Target, a bacterial DUF1841 domain-containing protein: MDHYNPLHAPDPAEWLELDEQERIGLVADYHDEAGIDLPNVKVHATMHAIVENQIALGDETPVRLKARQLMAQGLDRHEAIHAIASVLIKHIYDITKKPQGVGDPNQGYYAALRRLNARKWLRSG

Starting design, a 65-residue minibinder: QEKPISEKQLEAELEALGKSDPASAKIYEEFKAGRGESEGFKLFVEFIKYIDNADEEELKKLFRN

In silico complex, binder last:
């Protein structure tokens, strides 16, 4: 995979074949080339790439369906990824404050995704 | 306030990431094996340290560009 553009889904098999640093690097390169000013491009690219991983996994996660729902509600694909990433990073942040040693940690993440919609994303920003 | 990350907290966050993203689950396995040297592992640790020391306003800015 020579380049990455978040407006177009990468081929799932090609994306998942990359190493973590390769996926993160592709995302970071896109934001640098697009001139997008970020407070921490490495942290942003890490979460952005993880959301693309979750989408590439198809039905193994609810993330691909949520991305499609957000786009149907008016977000472009890049905005949809950022909205999902904001939910994921908040979930990880909450673990740092109140770690839970029991149950599936994904339940909180997926519950927050169910509550996410384009209106809430646009209104918060 | 900034605080150092504990081994227990790092493990919990790496485990959560590996469960939400099976494509990166090998990063958690590197931690469990005591061999955190890959570039992907270093990026995940840097990410976790940033999150542990950020507040909600900083996190909001990461994806609002």
């Amino acid at each position: 995979m020579d380049h990455y553009n978040p407006l177009h889904a990468p081929d799932p098999a090609e994306w998942l074949e990359l190493d973590e640093q390769e996926r993160i690097g592709l995302v970071a390169d896109y934001h640098d080339e697009a001139g997008i000013d970020l407070p921490n491009v490495k942290v942003h690219a890490t979460m952005h790439a993880i959301v693309e991983n979750q989408i590439a996994l198809g039905d193994e996660t609810p993330v691909r369906l949520k991305a499609r729902q957000l786009m149907a509600q008016g977000l472009d694909r890049h905005e949809a990824i950022h909205a999902i990433a904001s939910v994921l990073i908040k979930h990880i942040y909450d673990i740092t404050k109140k770690p839970q040693g029991v149950g599936d940690p994904n339940q909180g993440y997926y519950a927050a995704l169910r509550r996410l919609n384009a209106r809430k994303w646009l209104r918060s920003g | 306030q900034e605080k150092p990350i504990s081994e227990k907290q790092l493990e919990a966050e790496l485990e959560a990431l590996g469960k939400s993203d099976p494509a990166s689950a090998k990063i958690y396995e590197e931690f469990k094996a005591g061999r955190g040297e890959s570039e992907g592992f270093k990026l995940f640790v840097e990410f976790i340290k940033y999150i542990d020391n950020a507040d909600e306003e900083e996190l909001k800015k990461l994806f609002r560009n």

The site is largely helical. Binder helices 3 and 4 cover a hydrophobic surface formed by target Val43, Met47, Ile50, Ile89, Ile92 and Tyr93, while helix 1 reaches target Thr96 and Pro105. All structures and binding effects described here are computed, not measured.

## Round 1: position 44

Mutating Phe44 to Tyr in helix 3 is expected to enhance affinity, and this variant becomes the working design. The ring still lies against target Glu20, Thr46 and Ile50, and gains a hydrogen bond to Glu20. The hydroxyl probably helps by satisfying a polar neighbour without sacrificing packing.

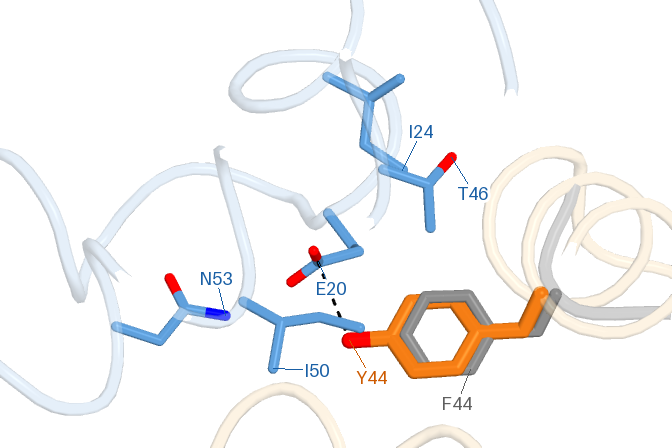
Phe44 to Tyr, with the old side chain gray, the new one orange, and target residues including Glu20, Thr46 and Ile50 blue. Dashes in these pictures mark polar contacts in a single prediction; the text follows the consensus of the predictions, so the two can differ.

## Round 2: position 19

Lys19 to Ser in helix 1 ranks about level with the working design and is not kept. Lysine rests on target Pro105, whereas serine only grazes Pro105 and Asn106, suggesting that this contact contributes little.

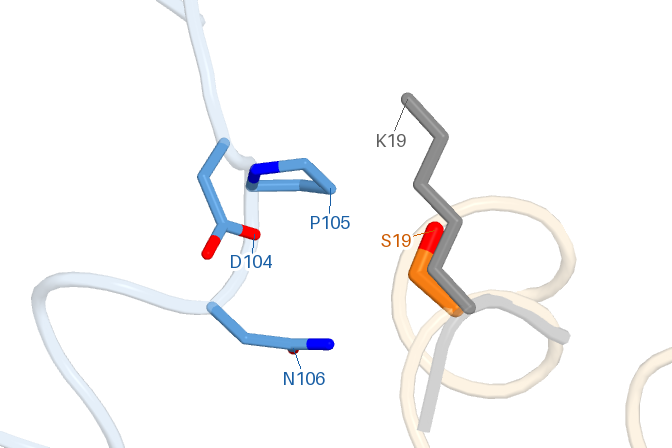
Lys19 to Ser beside target Asp104, Pro105 and Asn106.

## Round 3: positions 52 and 54

Asp52 to Pro in helix 3, with Ala54 to Leu in the following loop, leaves predicted affinity essentially unchanged. Proline still touches target Thr96 but loses the hydrogen bond to it, while Leu54 gains a backbone hydrogen bond to target Tyr93. These changes may offset each other, and neither is retained.

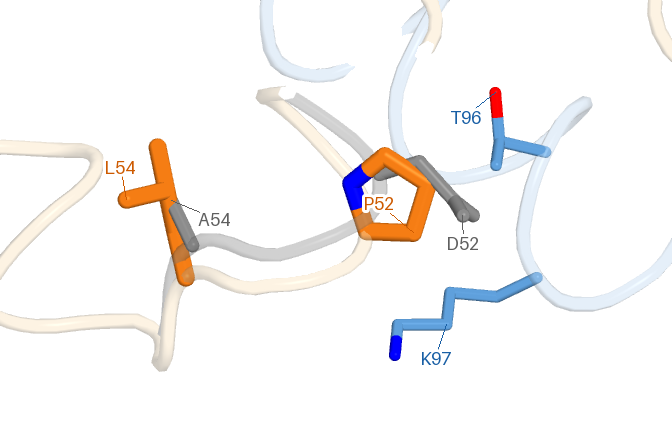
Asp52 to Pro and Ala54 to Leu, with target Thr96 and Lys97.

## Round 4: position 47

With Phe47 to Ala in helix 3, the binder ranks far better, and the mutation is carried forward. Phenylalanine reaches target Val43, Thr46, Met47, Ile50, Ile89 and Ile92; alanine keeps only Val43 and Thr46. However, binder Ile51 now meets target Val43 and Met47, and binder Leu62 meets target Ile89. The bulky ring may have prevented its neighbours from settling onto this surface.

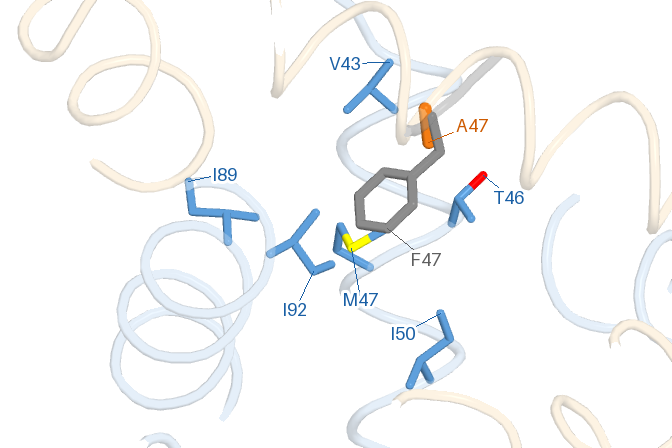
Phe47 to Ala among target Val43, Thr46, Met47, Ile50, Ile89 and Ile92.

## Round 5: positions 51 and 64

Pairing Ile51 to Val in helix 3 with Arg64 to Leu in the tail makes little difference to the ranking, and both are dropped. The shorter valine loses target Val43 and Met47. Leucine stays against target Trp121 but forfeits hydrogen bonds to its backbone and to Ser124. A salt bridge gained between binder Glu56 and target Lys90 may compensate.

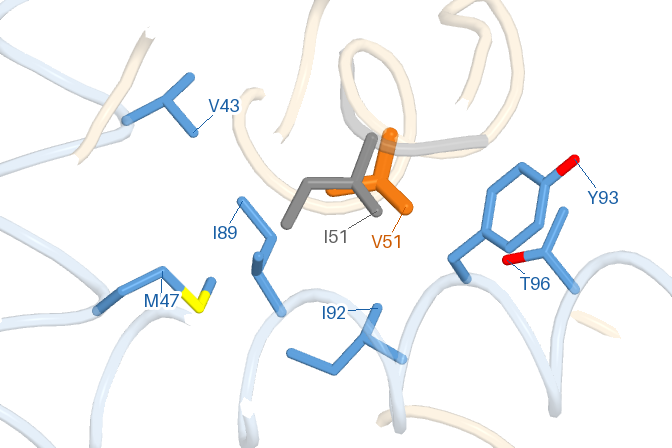
Ile51 to Val near target Val43, Met47, Ile89, Ile92 and Tyr93.

## Round 6: positions 22 and 43

Pro22 to Ile in helix 2 and Leu43 to Met in helix 3 together are expected to reduce affinity sharply, so the working design stands. Position 22 keeps target Leu57, and methionine keeps target Gln21 and Ile24 but loses Lys42. Helix 1 also loses contacts with target Ile50, Ile92 and Asn106. It may have shifted, although this pair alone cannot show which mutation is responsible.

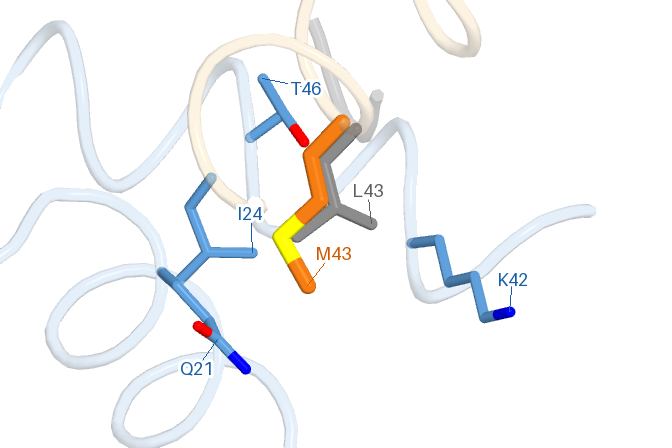
Leu43 to Met with target Gln21, Ile24 and Lys42.

## Round 7: positions 61 and 63

The ranking holds steady with Lys61 to Leu and Phe63 to Ala in helix 4, and neither is adopted. Removing the ring gives up target His44, Met47, His82, Ala85 and Ile89, leaving alanine against Ser86. Leu61 engages target Pro39, which lysine only brushed. The contacts do not readily explain why so much lost packing is tolerated.

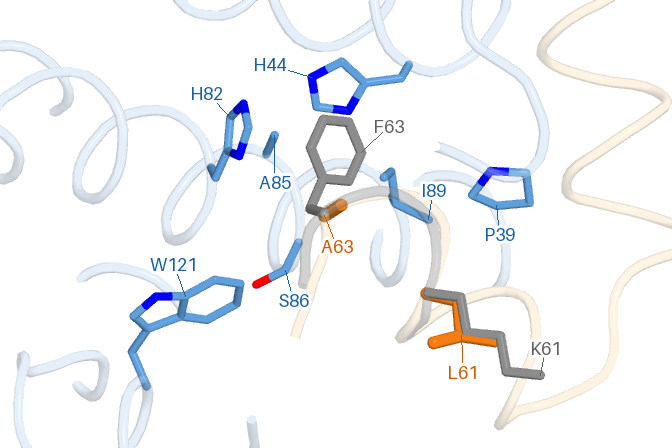
Lys61 to Leu and Phe63 to Ala, with target Pro39, His44, Ser86 and Ile89.

## Round 8: position 62

Leu62 to Phe in helix 4 has no appreciable effect on predicted affinity and is set aside. The ring retains target Val43 and Ile89 and spreads over Pro39, Asn40 and His44, but the backbone hydrogen bond to His44 disappears, possibly an even trade.

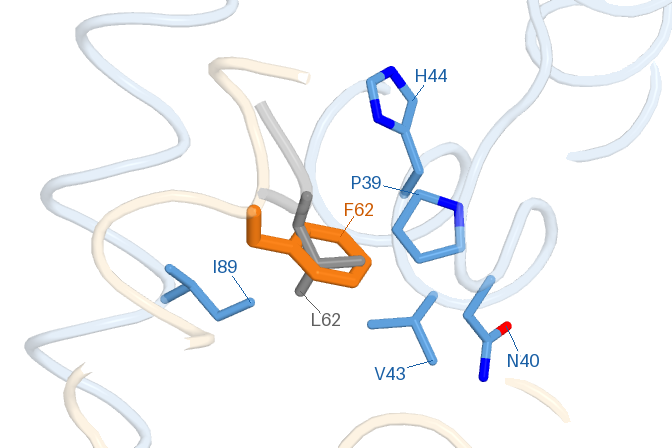
Leu62 to Phe among target Pro39, Asn40, Val43, His44 and Ile89.

## Round 9: position 39

Glu39 to Asn in helix 3 ranks about the same, so glutamate stays. Both residues touch target Gln21, and asparagine adds a hydrogen bond to it. Competition with water may leave that bond with little net value.

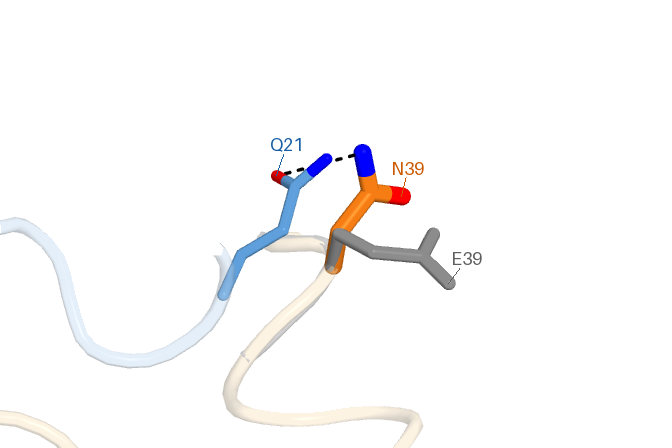
Glu39 to Asn beside target Gln21.

## Round 10: positions 16 and 46

Combining Ala16 to Lys in helix 1 with Glu46 to Lys in helix 3 ranks far worse, and the pair is discarded. Lys16 meets target Ile95, abandoning alanine's contact with Pro105 and backbone hydrogen bond to Asn106. Binder Ser20 also loses its hydrogen bond to target Gln54, while position 46 remains peripheral. Lysine may be too long at 16, or unfavourable at 46 near target Lys42; the effects are not separated.

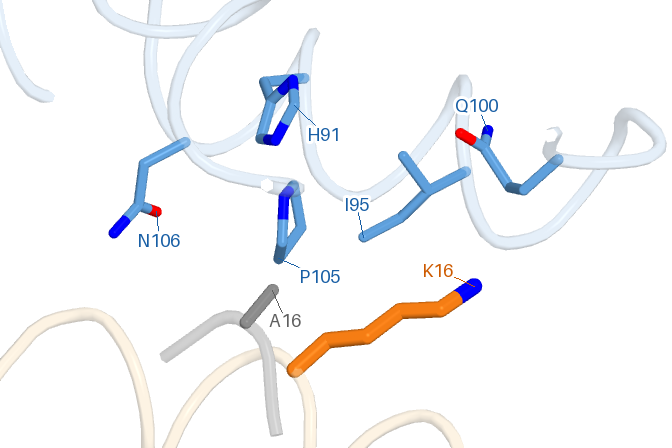
Ala16 to Lys with target Ile95, Pro105 and Asn106.

## Round 11: positions 47 and 50

Ala47 to Leu plus Tyr50 to Phe, both in helix 3, is expected to reduce affinity and is not kept. Leucine retains target Thr46 and exchanges Val43 for Met47, while either ring at 50 contacts target Asn40 and Val43. Renewed crowding at 47 would agree with round 4, though losing the tyrosine hydroxyl could also matter.

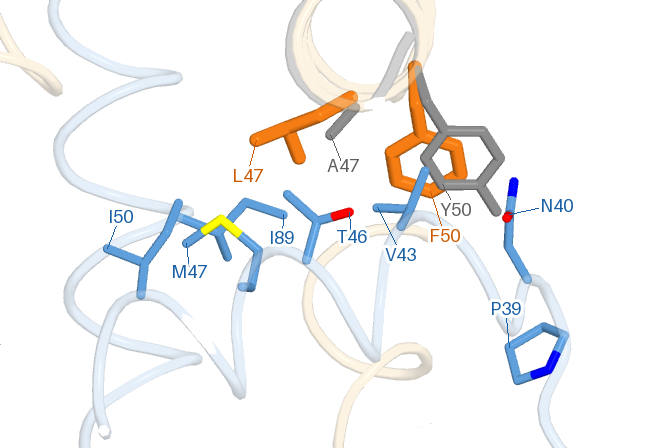
Ala47 to Leu and Tyr50 to Phe near target Asn40, Val43, Thr46 and Met47.

## Round 12: position 39

Predicted affinity scarcely moves with Glu39 to Thr in helix 3, and the working design is unchanged. Threonine preserves the contact with target Gln21, again suggesting that a negative charge is unnecessary here.

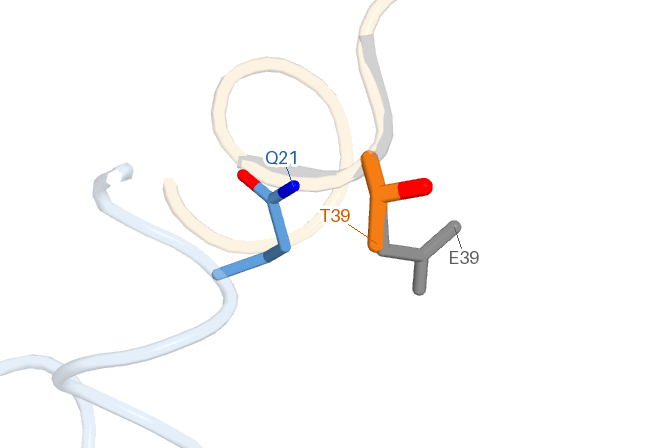
Glu39 to Thr beside target Gln21.

## Round 13: position 43

Leu43 to Phe in helix 3 ranks on a par with the working design and is left out. The ring meets the same target residues as leucine, Gln21, Ile24 and Lys42, so its extra bulk appears to be accommodated without benefit.

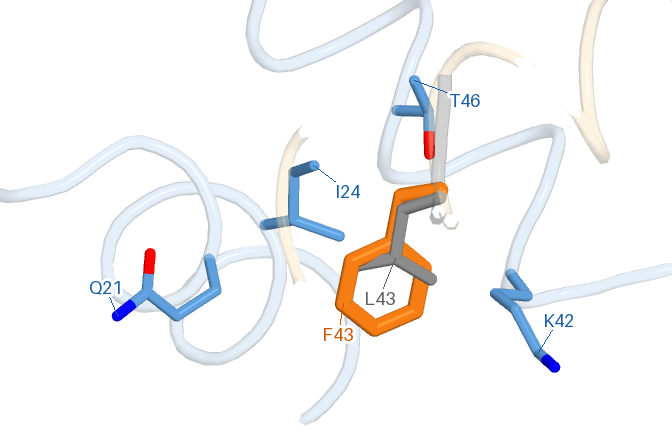
Leu43 to Phe with target Gln21, Ile24 and Lys42.

## Round 14: positions 13 and 52

Glu13 to Ala in helix 1 and Asp52 to Phe in helix 3 are jointly expected to enhance affinity, and both enter the working design. Alanine largely withdraws from target Ile92, Ile95 and Thr96. Phenylalanine gives up aspartate's hydrogen bond to target Thr96 and salt bridge to Lys97, instead lying against both and keeping the backbone hydrogen bond to Lys97. Covering their nonpolar portions may outweigh the lost polar bonds, but neither mutation is tested alone.

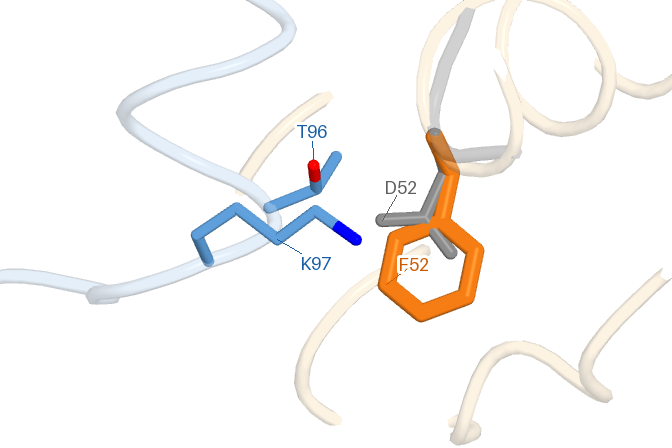
Asp52 to Phe beside target Thr96 and Lys97.

## Round 15: positions 40 and 59

The binder ranks worse with Gly40 to His in helix 3 and Leu59 to Phe in helix 4, so neither is retained. Histidine presses against target Glu20 and Gln21, which glycine hardly reached, and binder Leu43 loses Gln21. Phenylalanine adds target Lys90 to leucine's Ile89 and Tyr93. Either larger side chain might disturb the fit despite adding contacts.

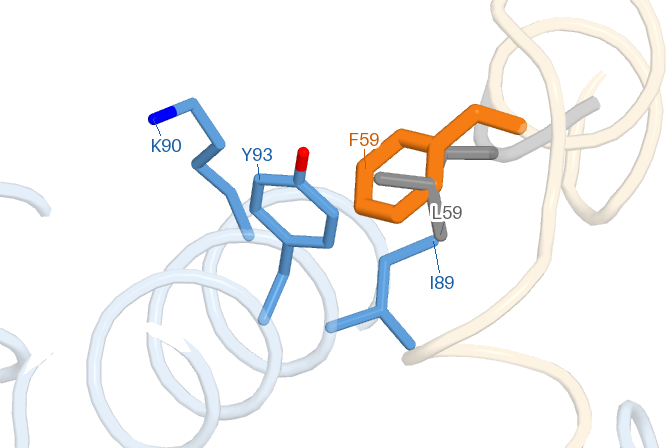
Leu59 to Phe with target Ile89, Lys90 and Tyr93.

## Round 16: positions 22 and 59

Pro22 to Ile in helix 2 with Leu59 to Gln in helix 4 gives a comparable ranking and is not adopted. Position 22 still touches target Leu57, and glutamine preserves contact with target Ile89 and Tyr93. Tolerance of Ile22 here points toward Met43 as the liability in round 6, although the backgrounds differ.

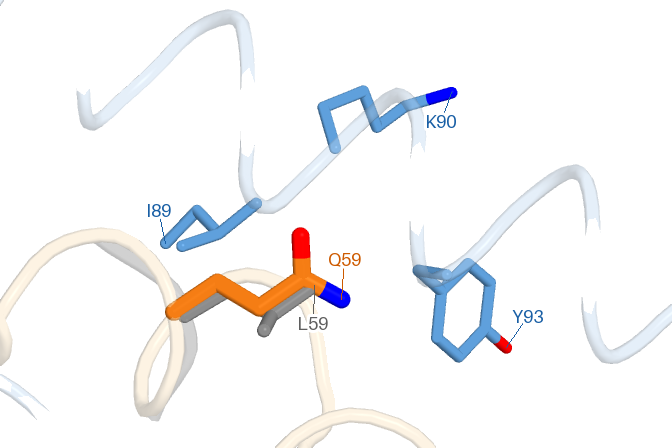
Leu59 to Gln with target Ile89, Lys90 and Tyr93.

## Final design and target preferences

The best design comes from round 14 and ranks far better than the start. It carries Glu13 to Ala, Phe44 to Tyr, Phe47 to Ala and Asp52 to Phe, and its interface is predicted with confidence.

Final sequence: QEKPISEKQLEAALEALGKSDPASAKIYEEFKAGRGESEGFKLYVEAIKYIFNADEEELKKLFRN

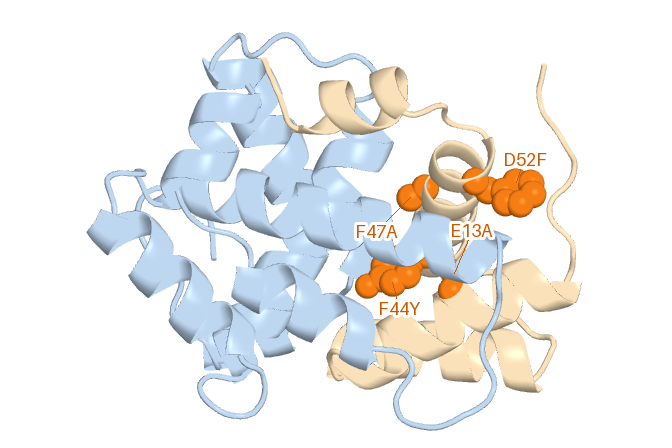
The final complex, with the target pale blue, the binder pale orange and side chains that differ from the start as orange spheres.

The predictions favor a binder that covers the target's hydrophobic surface with Leu17, Ile51, Leu59, Leu62 and Phe63, while keeping position 47 small. They also favor tyrosine at 44, bonded to target Glu20, and alanine at 13 combined with phenylalanine at 52, beside target Thr96 and Lys97. Binder positions 19, 39 and 62 tolerate the alternatives tried, and 43 accepts leucine or phenylalanine.

The main things to avoid are bulk at 47 and the pairs Lys16 with Lys46, Ile22 with Met43, and His40 with Phe59. On this target, predicted affinity appears to depend more on how the side chains fit together than on how much any one of them touches.